A leucine on a helix of the target, an alpha/beta hydrolase from Nocardia, offers a nonpolar knob for a binder to close around. An 89-residue minibinder meets it with its first two helices, while the loop between them reaches toward a more polar patch.

The target sequence: MYFEEFDSPGALSLDTAEALHDVAGRYSSTIVITANAHSVHAPLLPLCWEDLGIDAGTTVTVTADNGHYPPDIEDRRALGEFVSRFRQLTAPGAR

The starting binder: PSEEEIEREKLKQKLKRFARVLRLLEKYRDTHKIYRDLAKQFAGEALAVLKEQDEEEYKKLKKLAEKGQYDEFLREMSKYVERMEKELQ

Modelled complex:
Amino acid sequence: MYFEEFDSPGALSLDTAEALHDVAGRYSSTIVITANAHSVHAPLLPLCWEDLGIDAGTTVTVTADNGHYPPDIEDRRALGEFVSRFRQLTAPGAR
Amino acid sequence: PSEEEIEREKLKQKLKRFARVLRLLEKYRDTHKIYRDLAKQFAGEALAVLKEQDEEEYKKLKKLAEKGQYDEFLREMSKYVERMEKELQ
Repeated sequence: MYFEEFDSPGALSLDTAEALHDVAGRYSSTIVITANAHSVHAPLLPLCWEDLGIDAGTTVTVTADNGHYPPDIEDRRALGEFVSRFRQLTAPGAR
Repeated sequence: PSEEEIEREKLKQKLKRFARVLRLLEKYRDTHKIYRDLAKQFAGEALAVLKEQDEEEYKKLKKLAEKGQYDEFLREMSKYVERMEKELQ
């Protein structure tokens, strides 16, 4: 299992949730995002991103596990792309 | 646009999001260890929408979720989404 914990640069939006859903769909890894004591499987973000209550400064944890090809490499790659995309899309200049 | 047209468009967009997620869950059914956890979380979201949109479908699918019959839940929800997308065209 691999994880990152960071403060979100900004709020989520539906557009960000859909983009992150697409990232998750490129990997066989199980990606879970947690904030404000709520956890969401990344593929479900288009439906329930609001439950996370993510704003600028919210502590976010993302985990990646159970990737098939190959397990440790895929999980690290999936986590890296997901978090990088998250930060890019929620950055203040993205307004 | 009328209020009815605005609500119709909102429902169309929500159904598109359900269809997108359902296609991914179908891919996961035989390949992902966490499929049941995903299906359970999806069922909660789907039931919240159905409660407002279709009481009869809500009651039917709620029983499936209570029994843990998530494969059947996803099949029925896929049928519902497909039907509603055609009706809202």

Nothing here is measured in a lab: the structures are predicted, and each outcome is a computer model's judgment of the interface.

The leucine is target L47, and at the start it touches binder F18, V21, F42 and E45. Below, residues belong to the binder unless marked as the target's. Each candidate is made from, and compared with, the best design so far, called the parent.

What does R20K do in the first helix? It gives a better predicted binder and becomes the parent. Arginine forms salt bridges with target E18 and D22; lysine keeps the bridge to D22 and still rests against target E18 and H21. Elsewhere, R17 and Q41 lose hydrogen bonds to the target backbone, so the contacts do not explain the gain.

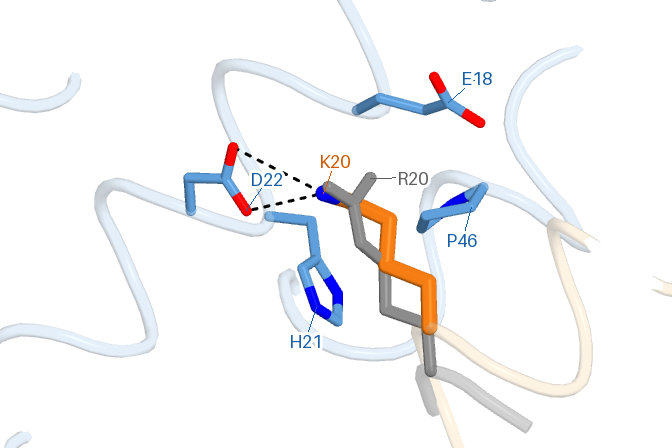
R20K, with the old side chain in gray, the new in orange, and target E18, H21, D22 and P46 in blue. Dashes in these pictures mark polar contacts in a single prediction; the text counts only contacts that most of the models share.

How does R17E fare, a turn earlier on that helix? Predicted affinity falls sharply, and the swap is dropped. The parent's arginine lies against target L14 and P46, whereas this candidate cannot be placed reliably. Glutamate may be too short to cover those nonpolar residues, and nearby target E18 may repel it.

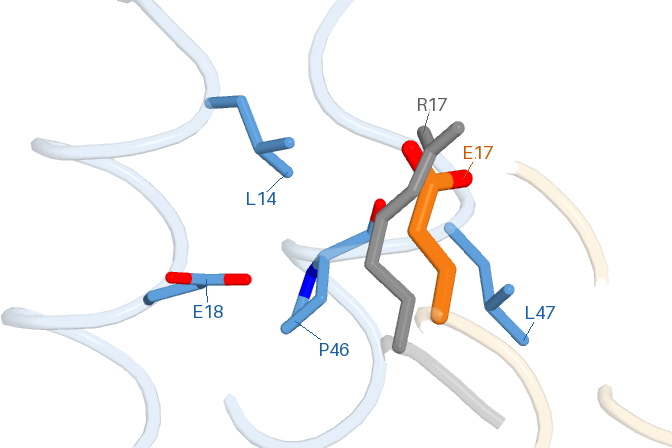
R17E beside target L14, E18, P46 and L47.

And R17H at the same position? The modelled interaction gets much weaker, so arginine stays. Again there is no trustworthy pose. Histidine is usually uncharged, which suggests that losing a long, flexible chain over target L14 and P46 is costly even without charge repulsion.

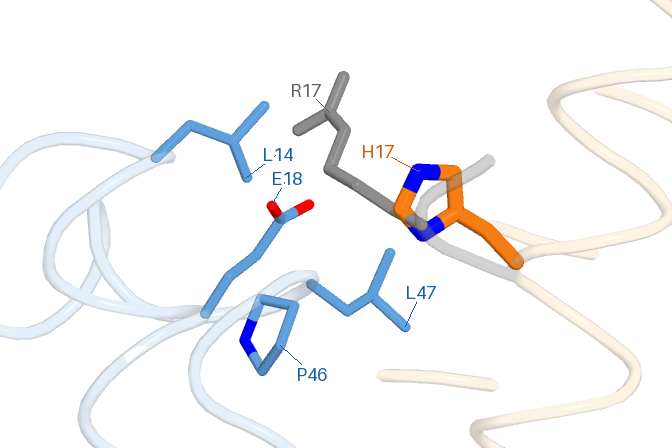
R17H beside target L14, E18, P46 and L47.

What happens with K20T? Predicted affinity holds about level, and the parent keeps lysine. Threonine touches target H21 but gives up target E18 and the salt bridge to target D22. Meanwhile R17 trades packing on target P46 for a hydrogen bond to its backbone and pairs with target E50, and K33 reaches target N66. These gains may offset the loss.

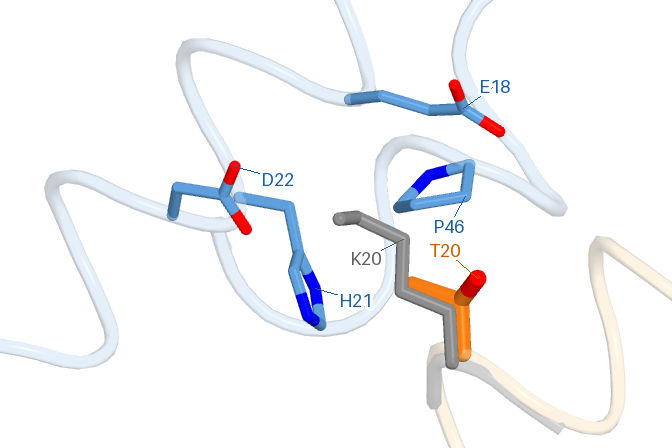
K20T with target E18, H21, D22 and P46.

What comes of L24T, farther along the first helix? It is an equally good predicted binder, more or less, and is not kept. Leucine lies across target H21, G25 and P43; threonine instead hydrogen bonds to that histidine, while K27 loses its bond to the backbone of target G25. A polar contact can apparently stand in for the packing here.

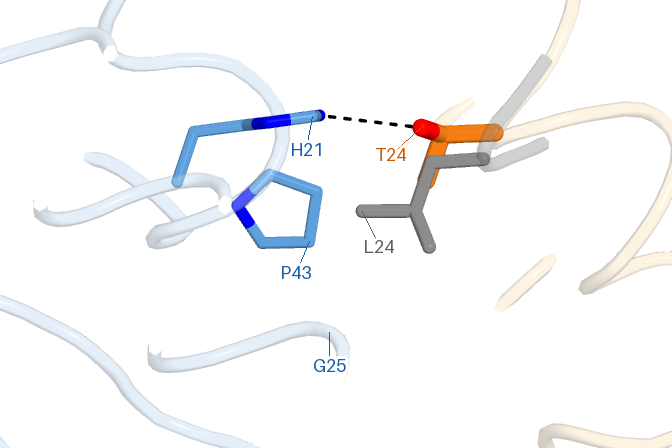
L24T facing target H21, G25 and P43.

How do L38I in the second helix and Y80W in the fourth perform together? The candidate is expected to be a much stronger binder, and both swaps enter the parent. Isoleucine touches target H41 and L44 just as leucine does, and neither residue at position 80 has a steady target contact. Hydrogen bonds to the target backbone appear, from R17 to target P46 and from Q41 to target S39 and H41, though K20 stops packing against target E18. The binder may sit more snugly, but neither swap can be credited alone.

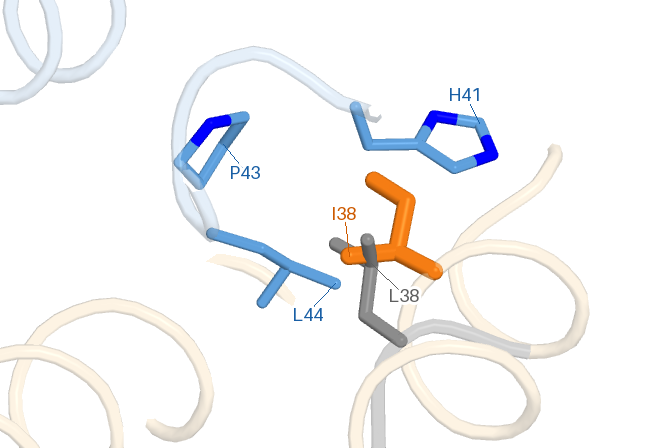
L38I against target H41, P43 and L44.

What about K27I, late in the first helix? The modelled interaction gets weaker, and lysine is retained. Lysine only grazes target G25, and isoleucine makes no lasting contact, so the contacts say little. A nonpolar side chain may be poorly suited to this edge of the interface.

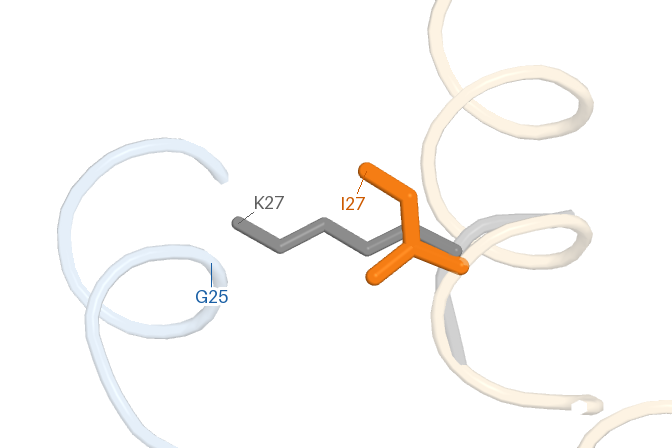
K27I near target G25.

Where does R17Y with F18L lead? It makes a far poorer predicted binder, and the parent stands. In the parent, R17 covers target L14 and P46 and bonds to the proline's backbone, while F18 meets target L47; the candidate has no dependable placement. The earlier swaps at position 17 cast suspicion on tyrosine, but this pair does not isolate it.

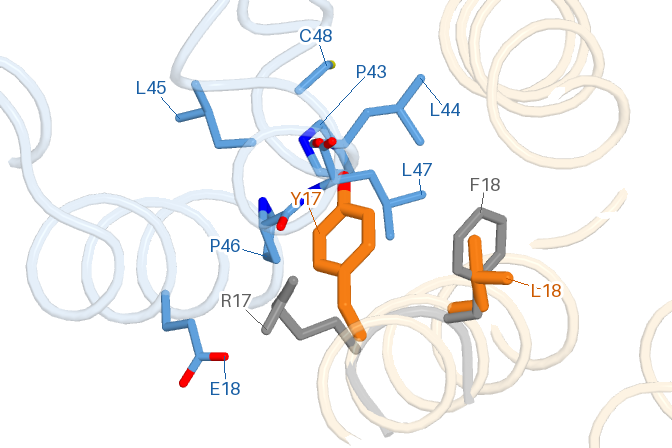
R17Y and F18L laid onto the earlier design's pose, near target residues including E18, P46 and L47.

What is the effect of F42K in the second helix? Predicted affinity falls steeply, so the swap is discarded. Phenylalanine presses against target L44 and L47, and with lysine the model finds no convincing arrangement. The likely cost is that of replacing a broad nonpolar ring with a charge among leucines, which cannot compensate it for lost water.

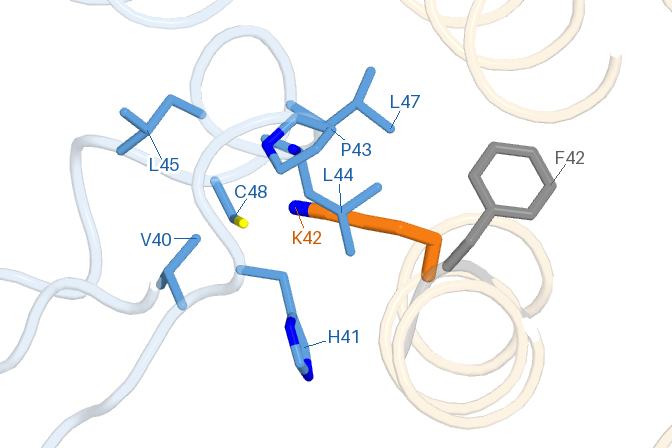
F42K laid onto the earlier design's pose, near target residues including P43, L44 and L47.

How does I34S, in the connecting loop, turn out? The modelled interaction gets stronger, and serine joins the parent. Isoleucine simply rests on target T30, whereas serine keeps that contact and adds a hydrogen bond. A small hydroxyl side chain plausibly suits the threonine better, even though Y28 loses a bond to the backbone of target A24.

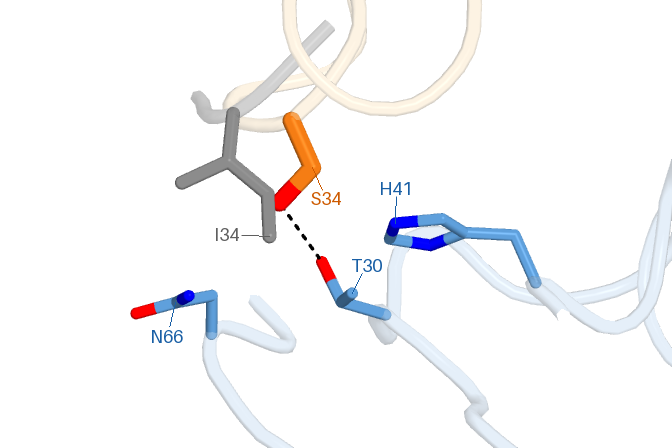
I34S with target T30, H41 and N66.

What does E45G do in the second helix? Predicted affinity is essentially unchanged, as is the parent. Glutamate leans on target L47 and C48 but sits near the like charge of target D51. Glycine has no steady contact, so lost packing and relieved repulsion may cancel, or both may matter little.

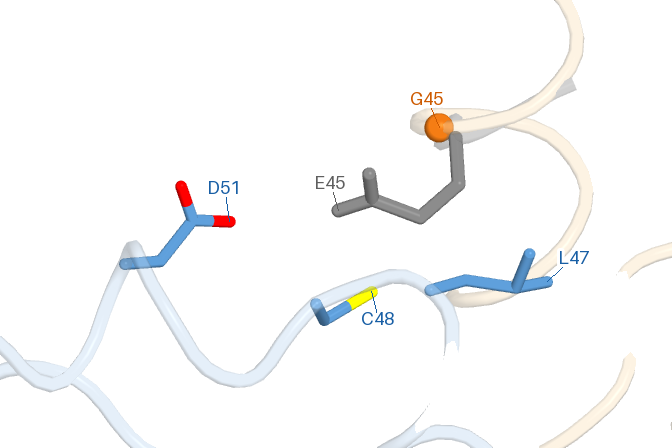
E45G near target L47, C48 and D51.

What if I38M is combined with E45I? The candidate is expected to bind about as well as the parent, and neither swap is kept. Methionine holds on to target H41 but exchanges target L44 for P43, which Y28 stops touching. I45 removes the like charge and adds target L44 to its contacts with target L47 and C48. The swaps could each be neutral or could offset one another.

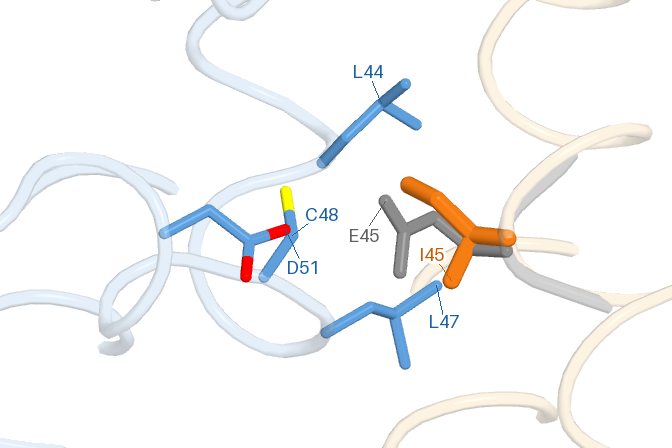
E45I with target L44, L47, C48 and D51.

How does F18V fare in the first helix? The modelled interaction stays about as strong, and the parent keeps phenylalanine. Valine still reaches target L47 despite its smaller size, so this contact does not seem to need an aromatic ring.

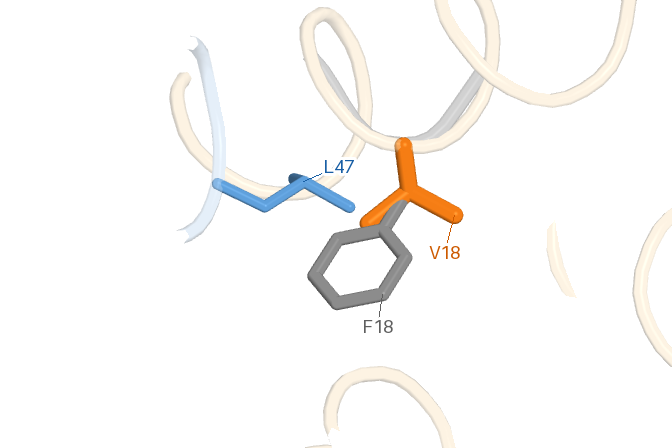
F18V beside target L47.

What comes of R17M? Predicted affinity hardly moves, and arginine remains. Methionine loses the hydrogen bond to the backbone of target P46 but lies along target L14, E18 and P46, and Q13 now touches target L14 too. Set beside glutamate, histidine and the tyrosine-containing pair, this suggests that a long, flexible chain with a nonpolar stretch matters more than positive charge.

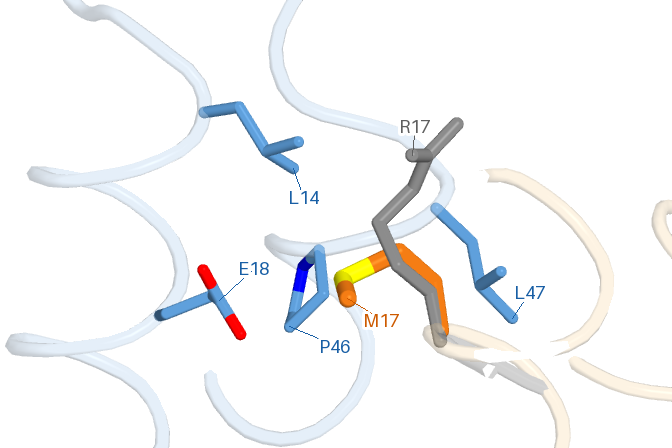
R17M beside target L14, E18, P46 and L47.

What happens with E45Q? It is a comparable predicted binder and is not carried forward. Glutamine preserves the contacts with target L47 and C48 while removing the charge near target D51. Since the shape changes so little, that repulsion is probably minor.

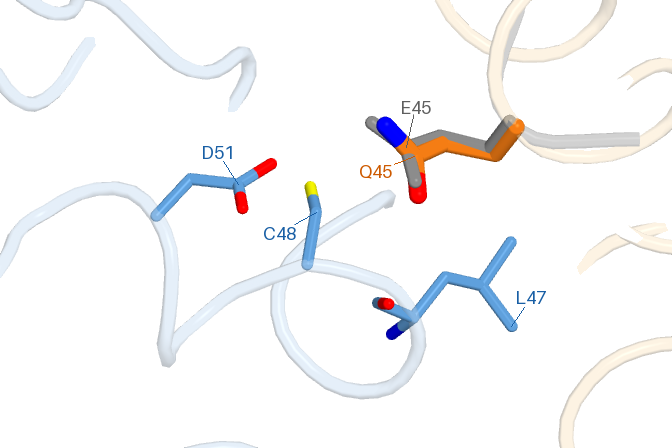
E45Q near target L47, C48 and D51.

How do L24N and I38F work out together? The candidate is expected to be a much weaker binder and is set aside. Asparagine replaces packing on target H21, G25 and P43 with a hydrogen bond to the histidine. Phenylalanine keeps target H41 but shifts from target L44 to P43. In the loop, H32 leaves target T30 and moves a backbone bond from target S28 to Y27. Threonine and methionine make similar trades at these positions without evident harm, so the ring's bulk may be disturbing the loop, though asparagine could share the blame.

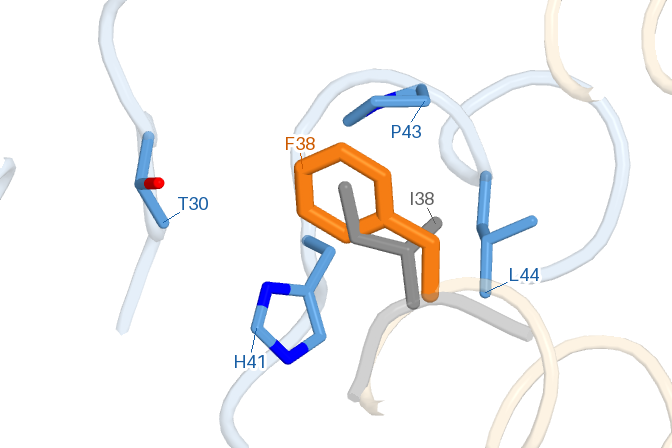
I38F with target T30, H41, P43 and L44.

What about H32N in the loop, paired with E45I? The modelled interaction is about the same, so the parent stands. Histidine bonds to the backbone of target S28 and S29 and rests on target S28 and T30; asparagine keeps only the S28 bond. I45 again adds target L44, while K27 and Y28 gain bonds to the backbone of target G25 and A24, respectively. These additions may make up for the sparser loop contacts.

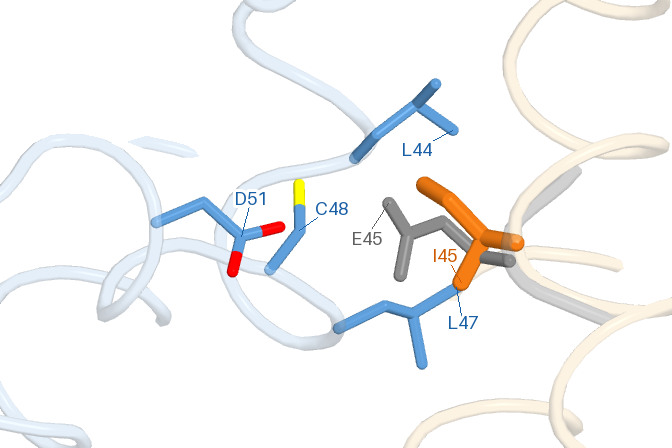
E45I beside target L44, L47, C48 and D51.

What is the effect of V21Y in the first helix? Predicted affinity falls a long way, and valine stays. Both side chains touch target P46 and L47, but with tyrosine present R17 loses its hold on target L14 and P46. Q41 gains contacts with target V40 and H41, evidently too little to compensate. The large ring probably wedges this part of the helix away from the target.

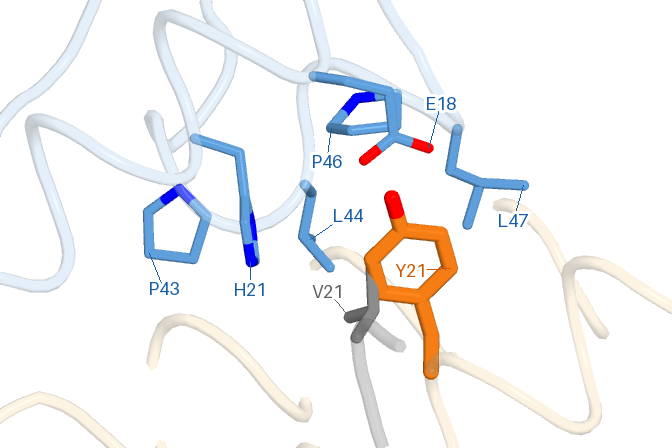
V21Y among target E18, H21, P43, L44, P46 and L47.

Where does D37N with I38T lead? It gives a poorer predicted binder, and neither swap is kept. Position 37 only brushes target H41 in either form. Threonine retains isoleucine's contacts with target H41 and L44 and adds a hydrogen bond to the histidine. However, Q41 stops packing against target H41 and H32 against target T30, while K20 gains target E18 and H32 bonds to the backbone of target Y27. Position 38 may prefer a fully nonpolar side chain, but the two swaps cannot be separated.

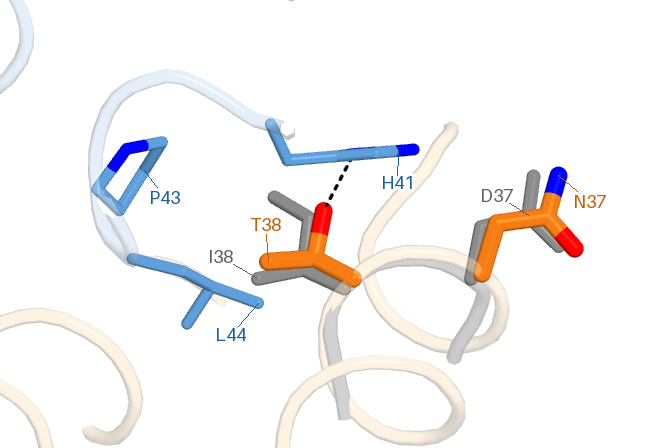
I38T and D37N with target H41, P43 and L44.

The best design overall is the parent formed by I34S, which also carries R20K, L38I and Y80W. It is expected to be a much stronger binder than the start, and its interface is predicted with confidence.

Its sequence: PSEEEIEREKLKQKLKRFAKVLRLLEKYRDTHKSYRDIAKQFAGEALAVLKEQDEEEYKKLKKLAEKGQYDEFLREMSKWVERMEKELQ

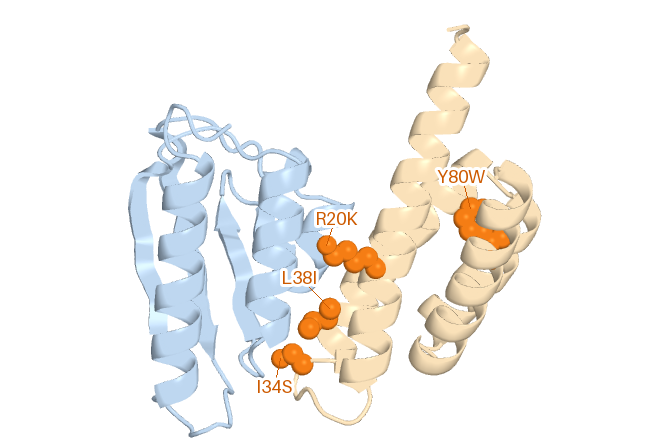
The whole final complex, with the target in pale blue, the binder in pale orange, and the side chains that differ from the start as orange spheres.

Against this target, the predictions favor a well-fitted nonpolar surface over target L14, L44, P46 and L47. That means a long, flexible arginine or methionine at binder position 17, a compact valine at 21 and phenylalanine at 42. Isoleucine at 38 is favored in the company of W80, with Q41 bonding to the target's strand backbone. The polar margins suit serine at 34 against target T30, lysine over arginine at 20 beside target E18 and D22, and lysine over isoleucine at 27.

There is more freedom at 18, which accepts valine, at 24, which accepts threonine, and at 45, where removing the charge brings no predicted gain. The predictions argue against an acid or a ring at 17, a bulky ring at 21 and a charge at 42. Less certainly, because the evidence comes from paired swaps, they also disfavor an aromatic or polar side chain at 38.